# Side-chain replacements in a minibinder for ATP synthase subunit delta

The target is ATP synthase subunit delta: MPNPRLAARYAKSLIDLANERSQLEPVYQDMLFLQLLCKESREFLVLLRSPVVKADKKVAIVEAVTKGKISELTTIFNRLLINKGRESNLPEVITSFIDQYKQQKGIHTVKLTTAAPVTEEMKKLIIGQVQKQTNMTNIDLKASVNEELIGGFVLEIGDQLIDASVAYDLNKIKSQFMNNDFIYKIR

The starting binder is: PNYSKEERKELRRSTRRIIRRELLFFAYNPGAGFTFDDEDWKEFAKEHPGEAEKVDKAVEALD

Co-folded model of the target and the binder:
């Protein structure tokens, strides 16, 4: 069973250790590799969850699979998880690490939902307004269309919905984007 | 990092190869203290060619 609180604590501990060793970026790349490994190899996940493979054998196999692909710090961390019997949670730890790393680095996902498709030019305008109003520097804008919207748009930053007229000046976009259909909603 | 379609395929194949080789070796050598390397596999394959062939075929079957 997934245990998100336990995974978050292990991920935080690894982030802190990696920072102390000035190895945060290499360890982040290792987490991206391990995430891909877990996604691509069902057999790796089965090994991690096996109740019959002993810890010393799991360590040997995991280290063989990751040899030359990850740093020694990450190798030691994987060994610790296996020796603590927490290796079945490794996929959750990896995901939590990546999420916490992005949060620490200020990479913000911004979701834009509109009633009709937006042009690339309009996406750039929206990104600029979000950056100006929020002081965010690293925005990953994801646009989608929901034709059930009665005009207007919904802008989400993280897990919050934000009323564009309150948070942002969209006068140019309003005049170009939608005629009378530019309507926003408040949650 | 970004991985190509071919790199992801090789990752799947290399991972299955390693896992199956090591589990098979340990099944036949349960008391061995361990590192397992390419020379261990070569010796095992000479002693158990049918088992080694099954692993190779399973790896080749991965897309």
């Amino acid at each position: 069973m997934p245990n998100p609180r336990l995974a978050a604590r292990y991920a935080k501990s690894l982030i802190d250790l990696a920072n102390e060793r000035s190895q945060l970026e290499p360890v982040y790349q290792d987490m991206l590799f391990l995430q891909l490994l877990c996604k691509e190899s069902r057999e790796f996940l089965v090994l991690l969850r096996s109740p019959v493979v002993k810890a010393d054998k799991k360590v040997a196999i995991v280290e063989a699979v990751t040899k030359g692909k990850i740093s020694e710090l990450t190798t030691i961390f994987n060994r610790l998880l296996i020796n603590k019997g927490r290796e079945s949670n490794l996929p959750e730890v990896i995901t939590s690490f990546i999420d916490q790393y992005k949060q620490q680095k200020g990479i913000h996902t911004v979701k834009l939902t509109t009633a009709a498709p937006v042009t690339e030019e309009m996406k750039k305008l929206i990104i600029g307004q979000v950056q100006k109003q929020t002081n965010m520097t690293n925005i990953d804008l994801k646009a989608s269309v929901n034709e059930e919207l009665i005009g207007g748009f919904v802008l989400e930053i993280g897990d919050q919905l934000i009323d564009a007229s309150v948070a942002y000046d969209l006068n140019k976009i309003k005049s170009q984007f939608m005629n009378n259909d530019f309507i926003y909603k408040i949650r | 990092p970004n991985y190509s379609k071919e790199e992801r395929k090789e990752l799947r194949r290399s991972t299955r190869r390693i896992i199956r080789r090591e589990l098979l070796f340990f099944a036949y050598n349960p008391g061995a203290g361990f590192t397992f390397d390419d020379e261990d596999w070569k010796e095992f394959a000479k002693e158990h060619p049918g088992e080694a062939e099954k692993v190779d075929k399973a790896v080749e079957a991965l897309d």

All structures and binding outcomes here are computed predictions, not measurements.

1. What happens with R8→Q in the binder's first helix? The arginine rests against target L36 and forms a salt bridge with target E40. Predicted binding is weaker, so the starting design remains the current lead. Glutamine still reaches E40 but loses L36 and has no charge for a salt bridge, which probably explains the drop.

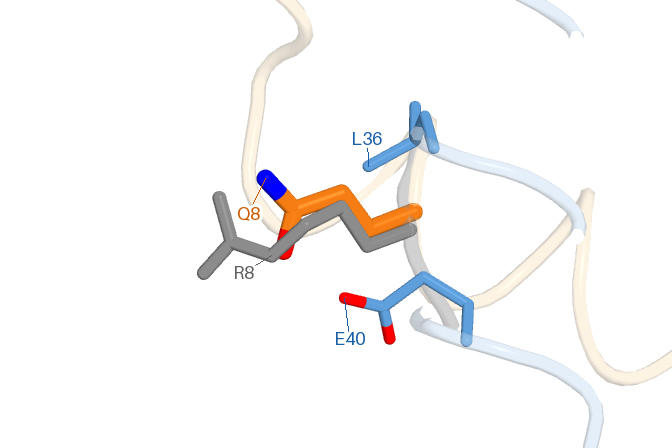
R8→Q beside target L36 and E40, with the old side chain in gray, the new one in orange and target residues in blue. Throughout, dashed lines are the polar contacts of just the one model drawn; the discussion ignores those that don't recur across predictions.

2. How do R16→P and F26→Y fare together? Binder R16 pairs with target E43, while F26 lies against target K57 and I61. The variant ranks worse and is dropped. Tyrosine touches target K57 and A60, and proline only grazes S41 and E43. Proline is the likelier culprit, since it removes a salt bridge and tends to disrupt helices.

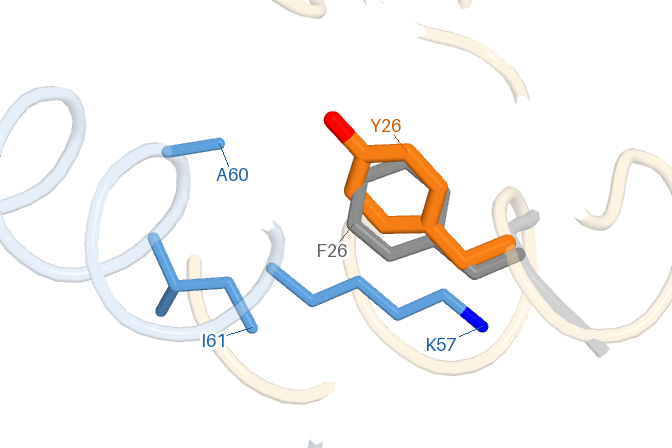
F26→Y with target K57, A60 and I61.

3. What comes of L11→H with L23→K? Binder L11 nestles among target F33, L36 and L37, and L23 meets target I61. These replacements are predicted to diminish binding sharply and are not kept. The binder cannot be placed reliably, so its new contacts are unknown. Putting polar groups against hydrophobic surfaces is a plausible cause.

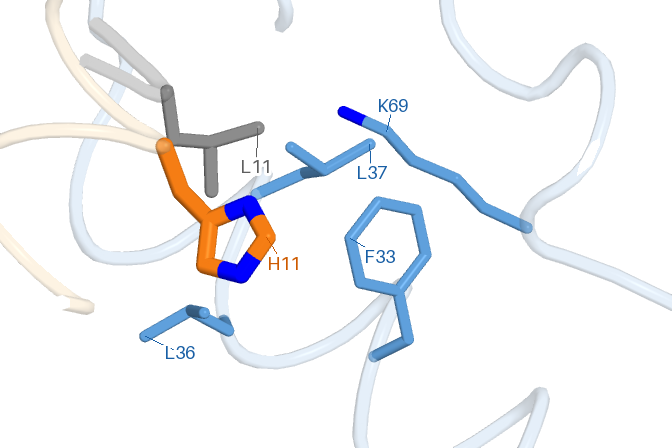
L11→H with target F33, L36, L37 and K69.

4. What if the same two leucines stay hydrophobic, through L11→F and L23→M? This pair is computed to be highly unfavorable, and the current lead stands. Again there is no trustworthy model of the complex. Shape may matter as well as hydrophobicity, with a ring perhaps fitting poorly at binder position 11, though neither replacement is tested alone.

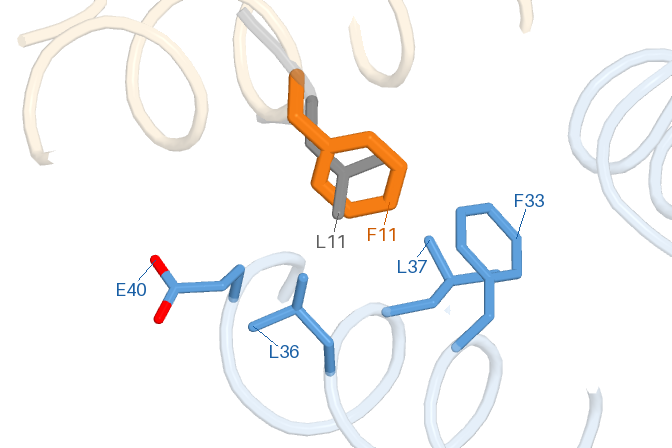
L11→F with target F33, L36, L37 and E40.

5. How does the binder respond to R8→K and E22→V? Its R8 touches target L36 and pairs with E40, while its E22 leans on target I61. Predicted binding is weaker, and both replacements are discarded. Lysine keeps both neighbors but loses the salt bridge. Valine still meets I61, although binder F26 no longer does. Arginine's reach may suit E40 better, but valine's poor fit to helices could also contribute.

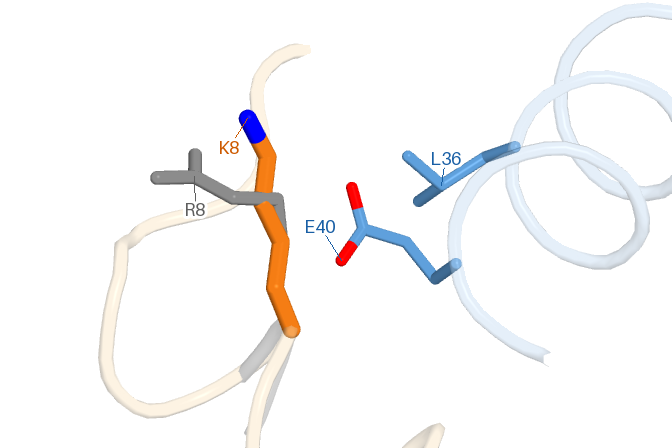
R8→K with target L36 and E40.

6. What about P1→Q and A61→E, near the binder's two ends? P1 touches target L32, whereas A61, in the third helix, has no lasting contact with the target. Predicted binding is essentially unchanged, and the current lead stays. Glutamine only brushes L32 and the glutamate finds no steady partner, suggesting that neither position contributes much.

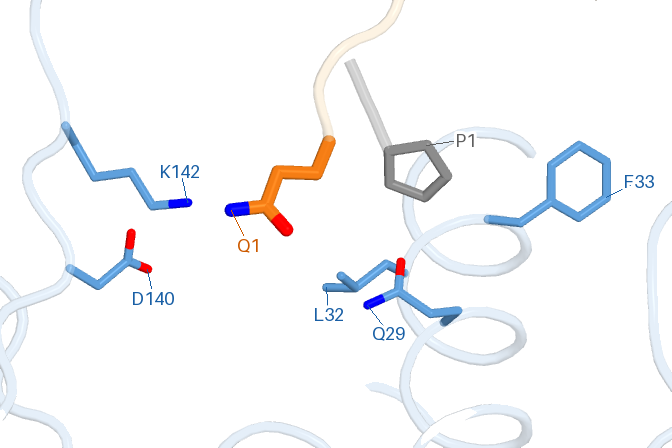
P1→Q with target Q29, L32, F33, D140 and K142.

7. What does F34→P do on its own? This phenylalanine sits in a binder loop and makes no consistent contact with the target. The replacement is predicted to boost binding, and the variant becomes the current lead. Proline settles against target D56. That contact may help, as may proline's restriction of the loop's movement.

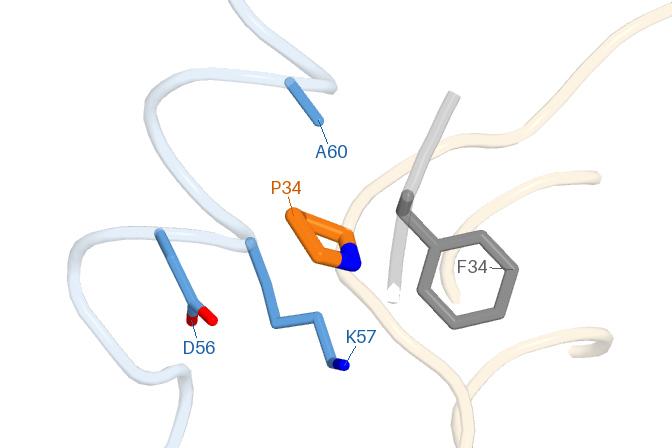
F34→P with target D56, K57 and A60.

8. What follows when E22→G accompanies the reversal P34→F? In the current lead, E22 touches target I61 and P34 touches target D56. The variant ranks about the same and is not adopted. Glycine almost loses I61, but phenylalanine now reaches D56. Binder I19 also gains target L47 and V65, and binder F26 gains target A60. These added contacts may offset whatever is lost with the proline.

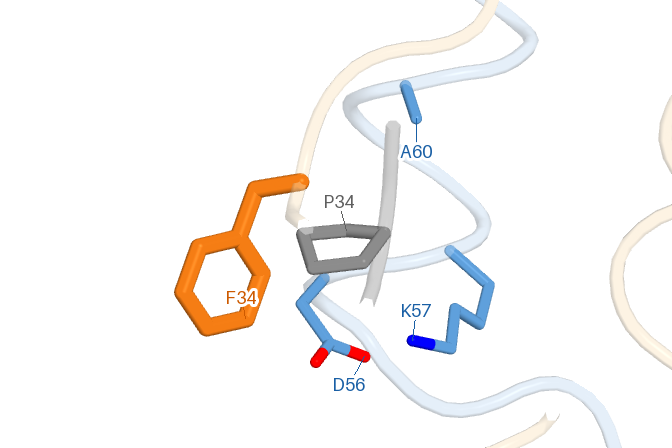
P34→F with target D56, K57 and A60.

9. Where do E22→T and A32→D take the design? Binder E22 rests on target I61, and the backbone of A32, in a binder loop, hydrogen bonds to target K57. The pair is predicted to destabilize the complex greatly and is set aside. Threonine keeps I61, but aspartate loses the hydrogen bond and scarcely meets K57 despite their opposite charges. Binder F26 also shifts from target I61 to A60. A disturbed loop is one likely cause, though the branched threonine may share the blame.

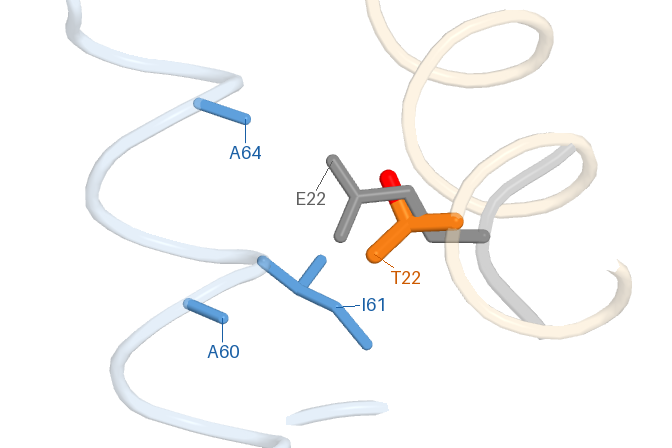
E22→T with target A60, I61 and A64.

10. How does L23→V combine with F26→Y? Both original binder residues touch target I61, and F26 also lies against target K57. Predicted binding is stronger, so both replacements join P34 in the current lead. Tyrosine keeps K57 and I61, valine only skims target L47 and I61, and binder I19 gains target L47 and V65. The smaller valine may let the helix sit more snugly, but this round cannot separate the two effects.

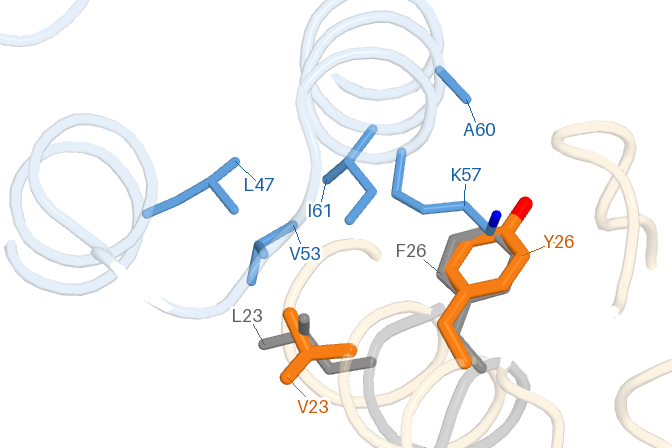
F26→Y and L23→V with target L47, V53, K57, A60 and I61.

11. What is the effect of R12→F with R20→K? These binder arginines form salt bridges with target E40 and E43, respectively. The combination is computed to be unfavorable and is not carried forward. Phenylalanine lies against target L36, L37 and E40, lysine hardly reaches E43, and both bridges disappear. Binder R8, L11 and T15 also lose packing against target E40, L36 and L37, respectively, so the ring may be displacing its neighbors.

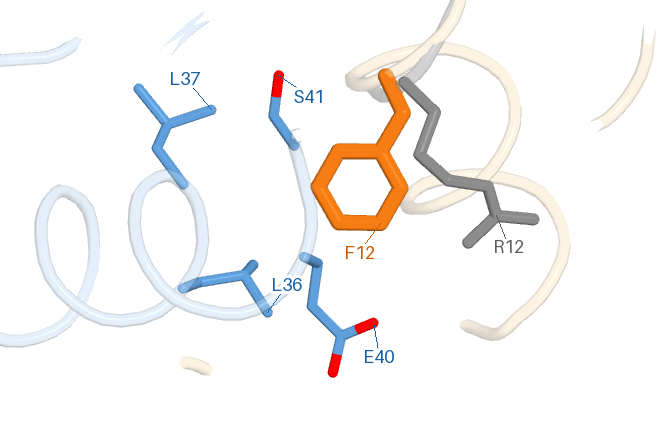
R12→F with target L36, L37, E40 and S41.

12. What happens with R20→M and P34→A? Binder R20 pairs with target E43, and P34 sits against target D56. The ranking hardly moves, leaving the current lead in place. Methionine makes no stable contact, alanine touches target D56 and K57, and binder I19 loses target L47. The R20 salt bridge appears dispensable, unless alanine's extra contact masks its loss.

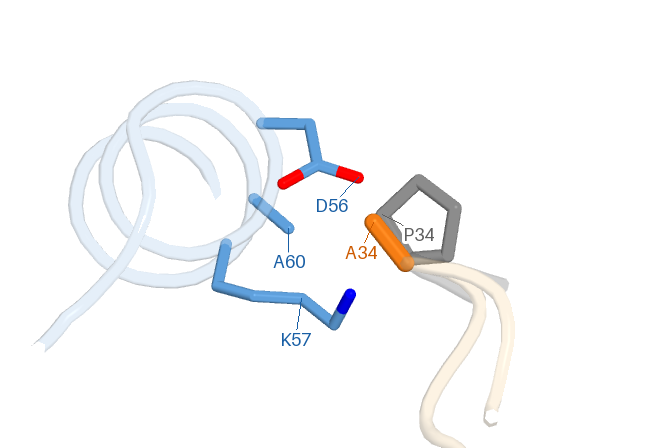
P34→A with target D56, K57 and A60.

13. How do I19→V and Y26→W affect the fit? Binder I19 sits among target E43, F44, L47 and V65, while Y26 spans target K57 and I61. The variant ranks far worse and is dropped. Valine keeps E43 and L47 and picks up I61, but loses F44 and V65. Tryptophan retains only K57. One side chain may be too short and the other too bulky, and either could account for the decline.

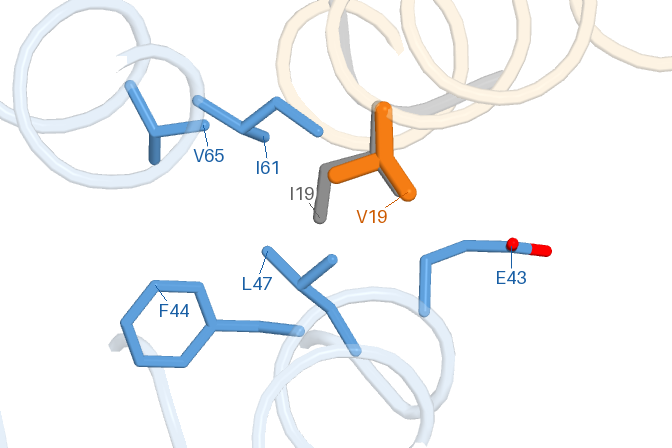
I19→V with target E43, F44, L47, I61 and V65.

14. What results from pairing P1→Q with E22→G? The binder's proline touches target L32, and its glutamate touches target I61. Predicted binding stays about level, and the current lead is retained. Glutamine grazes target L32 and F33, and glycine makes little contact with I61. Elsewhere, binder I19 gains target I61, binder Y26 gains target A60, and the backbone of binder P30 hydrogen bonds to target K57. As in round 8, nearby adjustments may make up for the missing side chain.

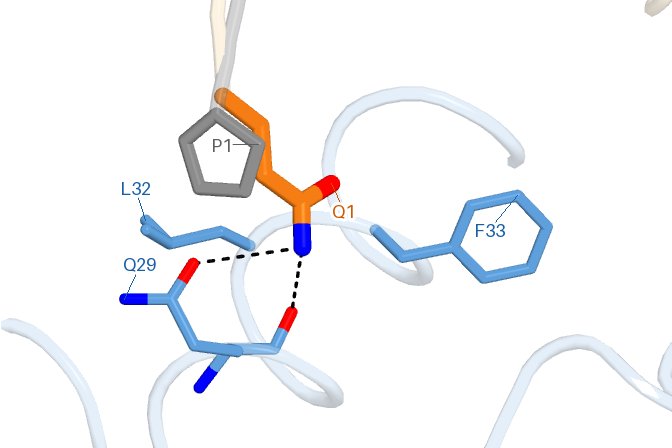
P1→Q with target Q29, L32 and F33.

15. What if P1→Q comes with Y26→G instead? Binder P1 meets target L32, and the Y26 ring covers target K57 and I61. Predicted binding is much weaker, so neither replacement is kept. No dependable bound arrangement emerges. Because P1→Q appears in two roughly neutral variants, loss of the ring is the more probable cause.

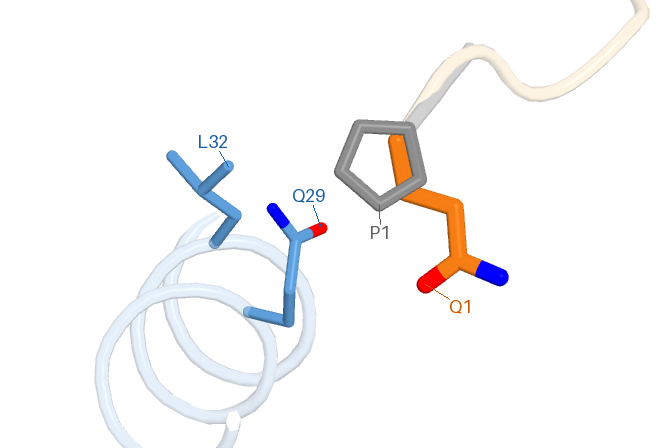
P1→Q with target Q29 and L32.

The best design overall comes from round 10. It carries L23→V, F26→Y and F34→P, has a confidently predicted interface and ranks far better than the start: PNYSKEERKELRRSTRRIIRREVLFYAYNPGAGPTFDDEDWKEFAKEHPGEAEKVDKAVEALD

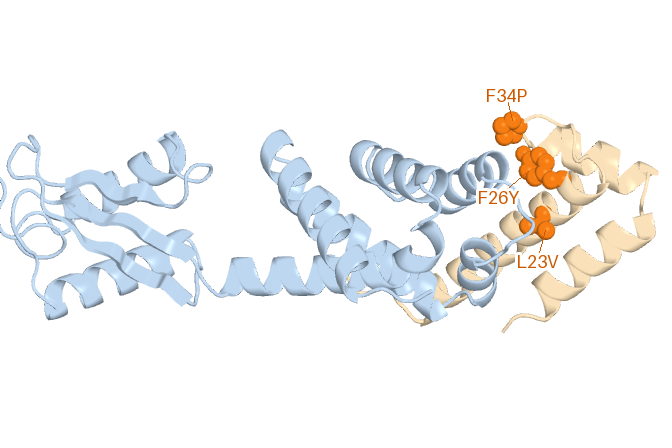
The final complex, with the target in pale blue, the binder in pale orange and side chains that differ from the start as orange spheres.

For this target, the predictions favor a binder helix with a closely fitted, largely hydrophobic face. Binder L11 meets target F33, L36 and L37, binder I19 meets target F44, L47 and V65, and tyrosine or phenylalanine at position 26 covers target K57 and I61. Binder T15 and I18 complete this face, though neither is varied. Alongside it, arginines at binder positions 8, 12 and 16 are favored for pairing with target E40 and E43, with the cleanest evidence for R8.

In the binder's loop, the predictions favor keeping the A32 backbone hydrogen bond to target K57 and placing proline, or possibly alanine, at position 34 beside target D56. Binder positions 1, 20 and 61 appear more forgiving, position 22 tolerates glycine, and valine suits position 23 when paired with Y26.

The changes to avoid are mostly inferred from paired replacements, so they are less certain. Predicted binding suffers in variants that lose a salt bridge to target E40, put proline within the binding helix or introduce aspartate at binder position 32. It also suffers in those with a ring at position 11, a shorter side chain at 19, valine or threonine at 22, lysine or methionine at 23, or tryptophan or glycine at 26.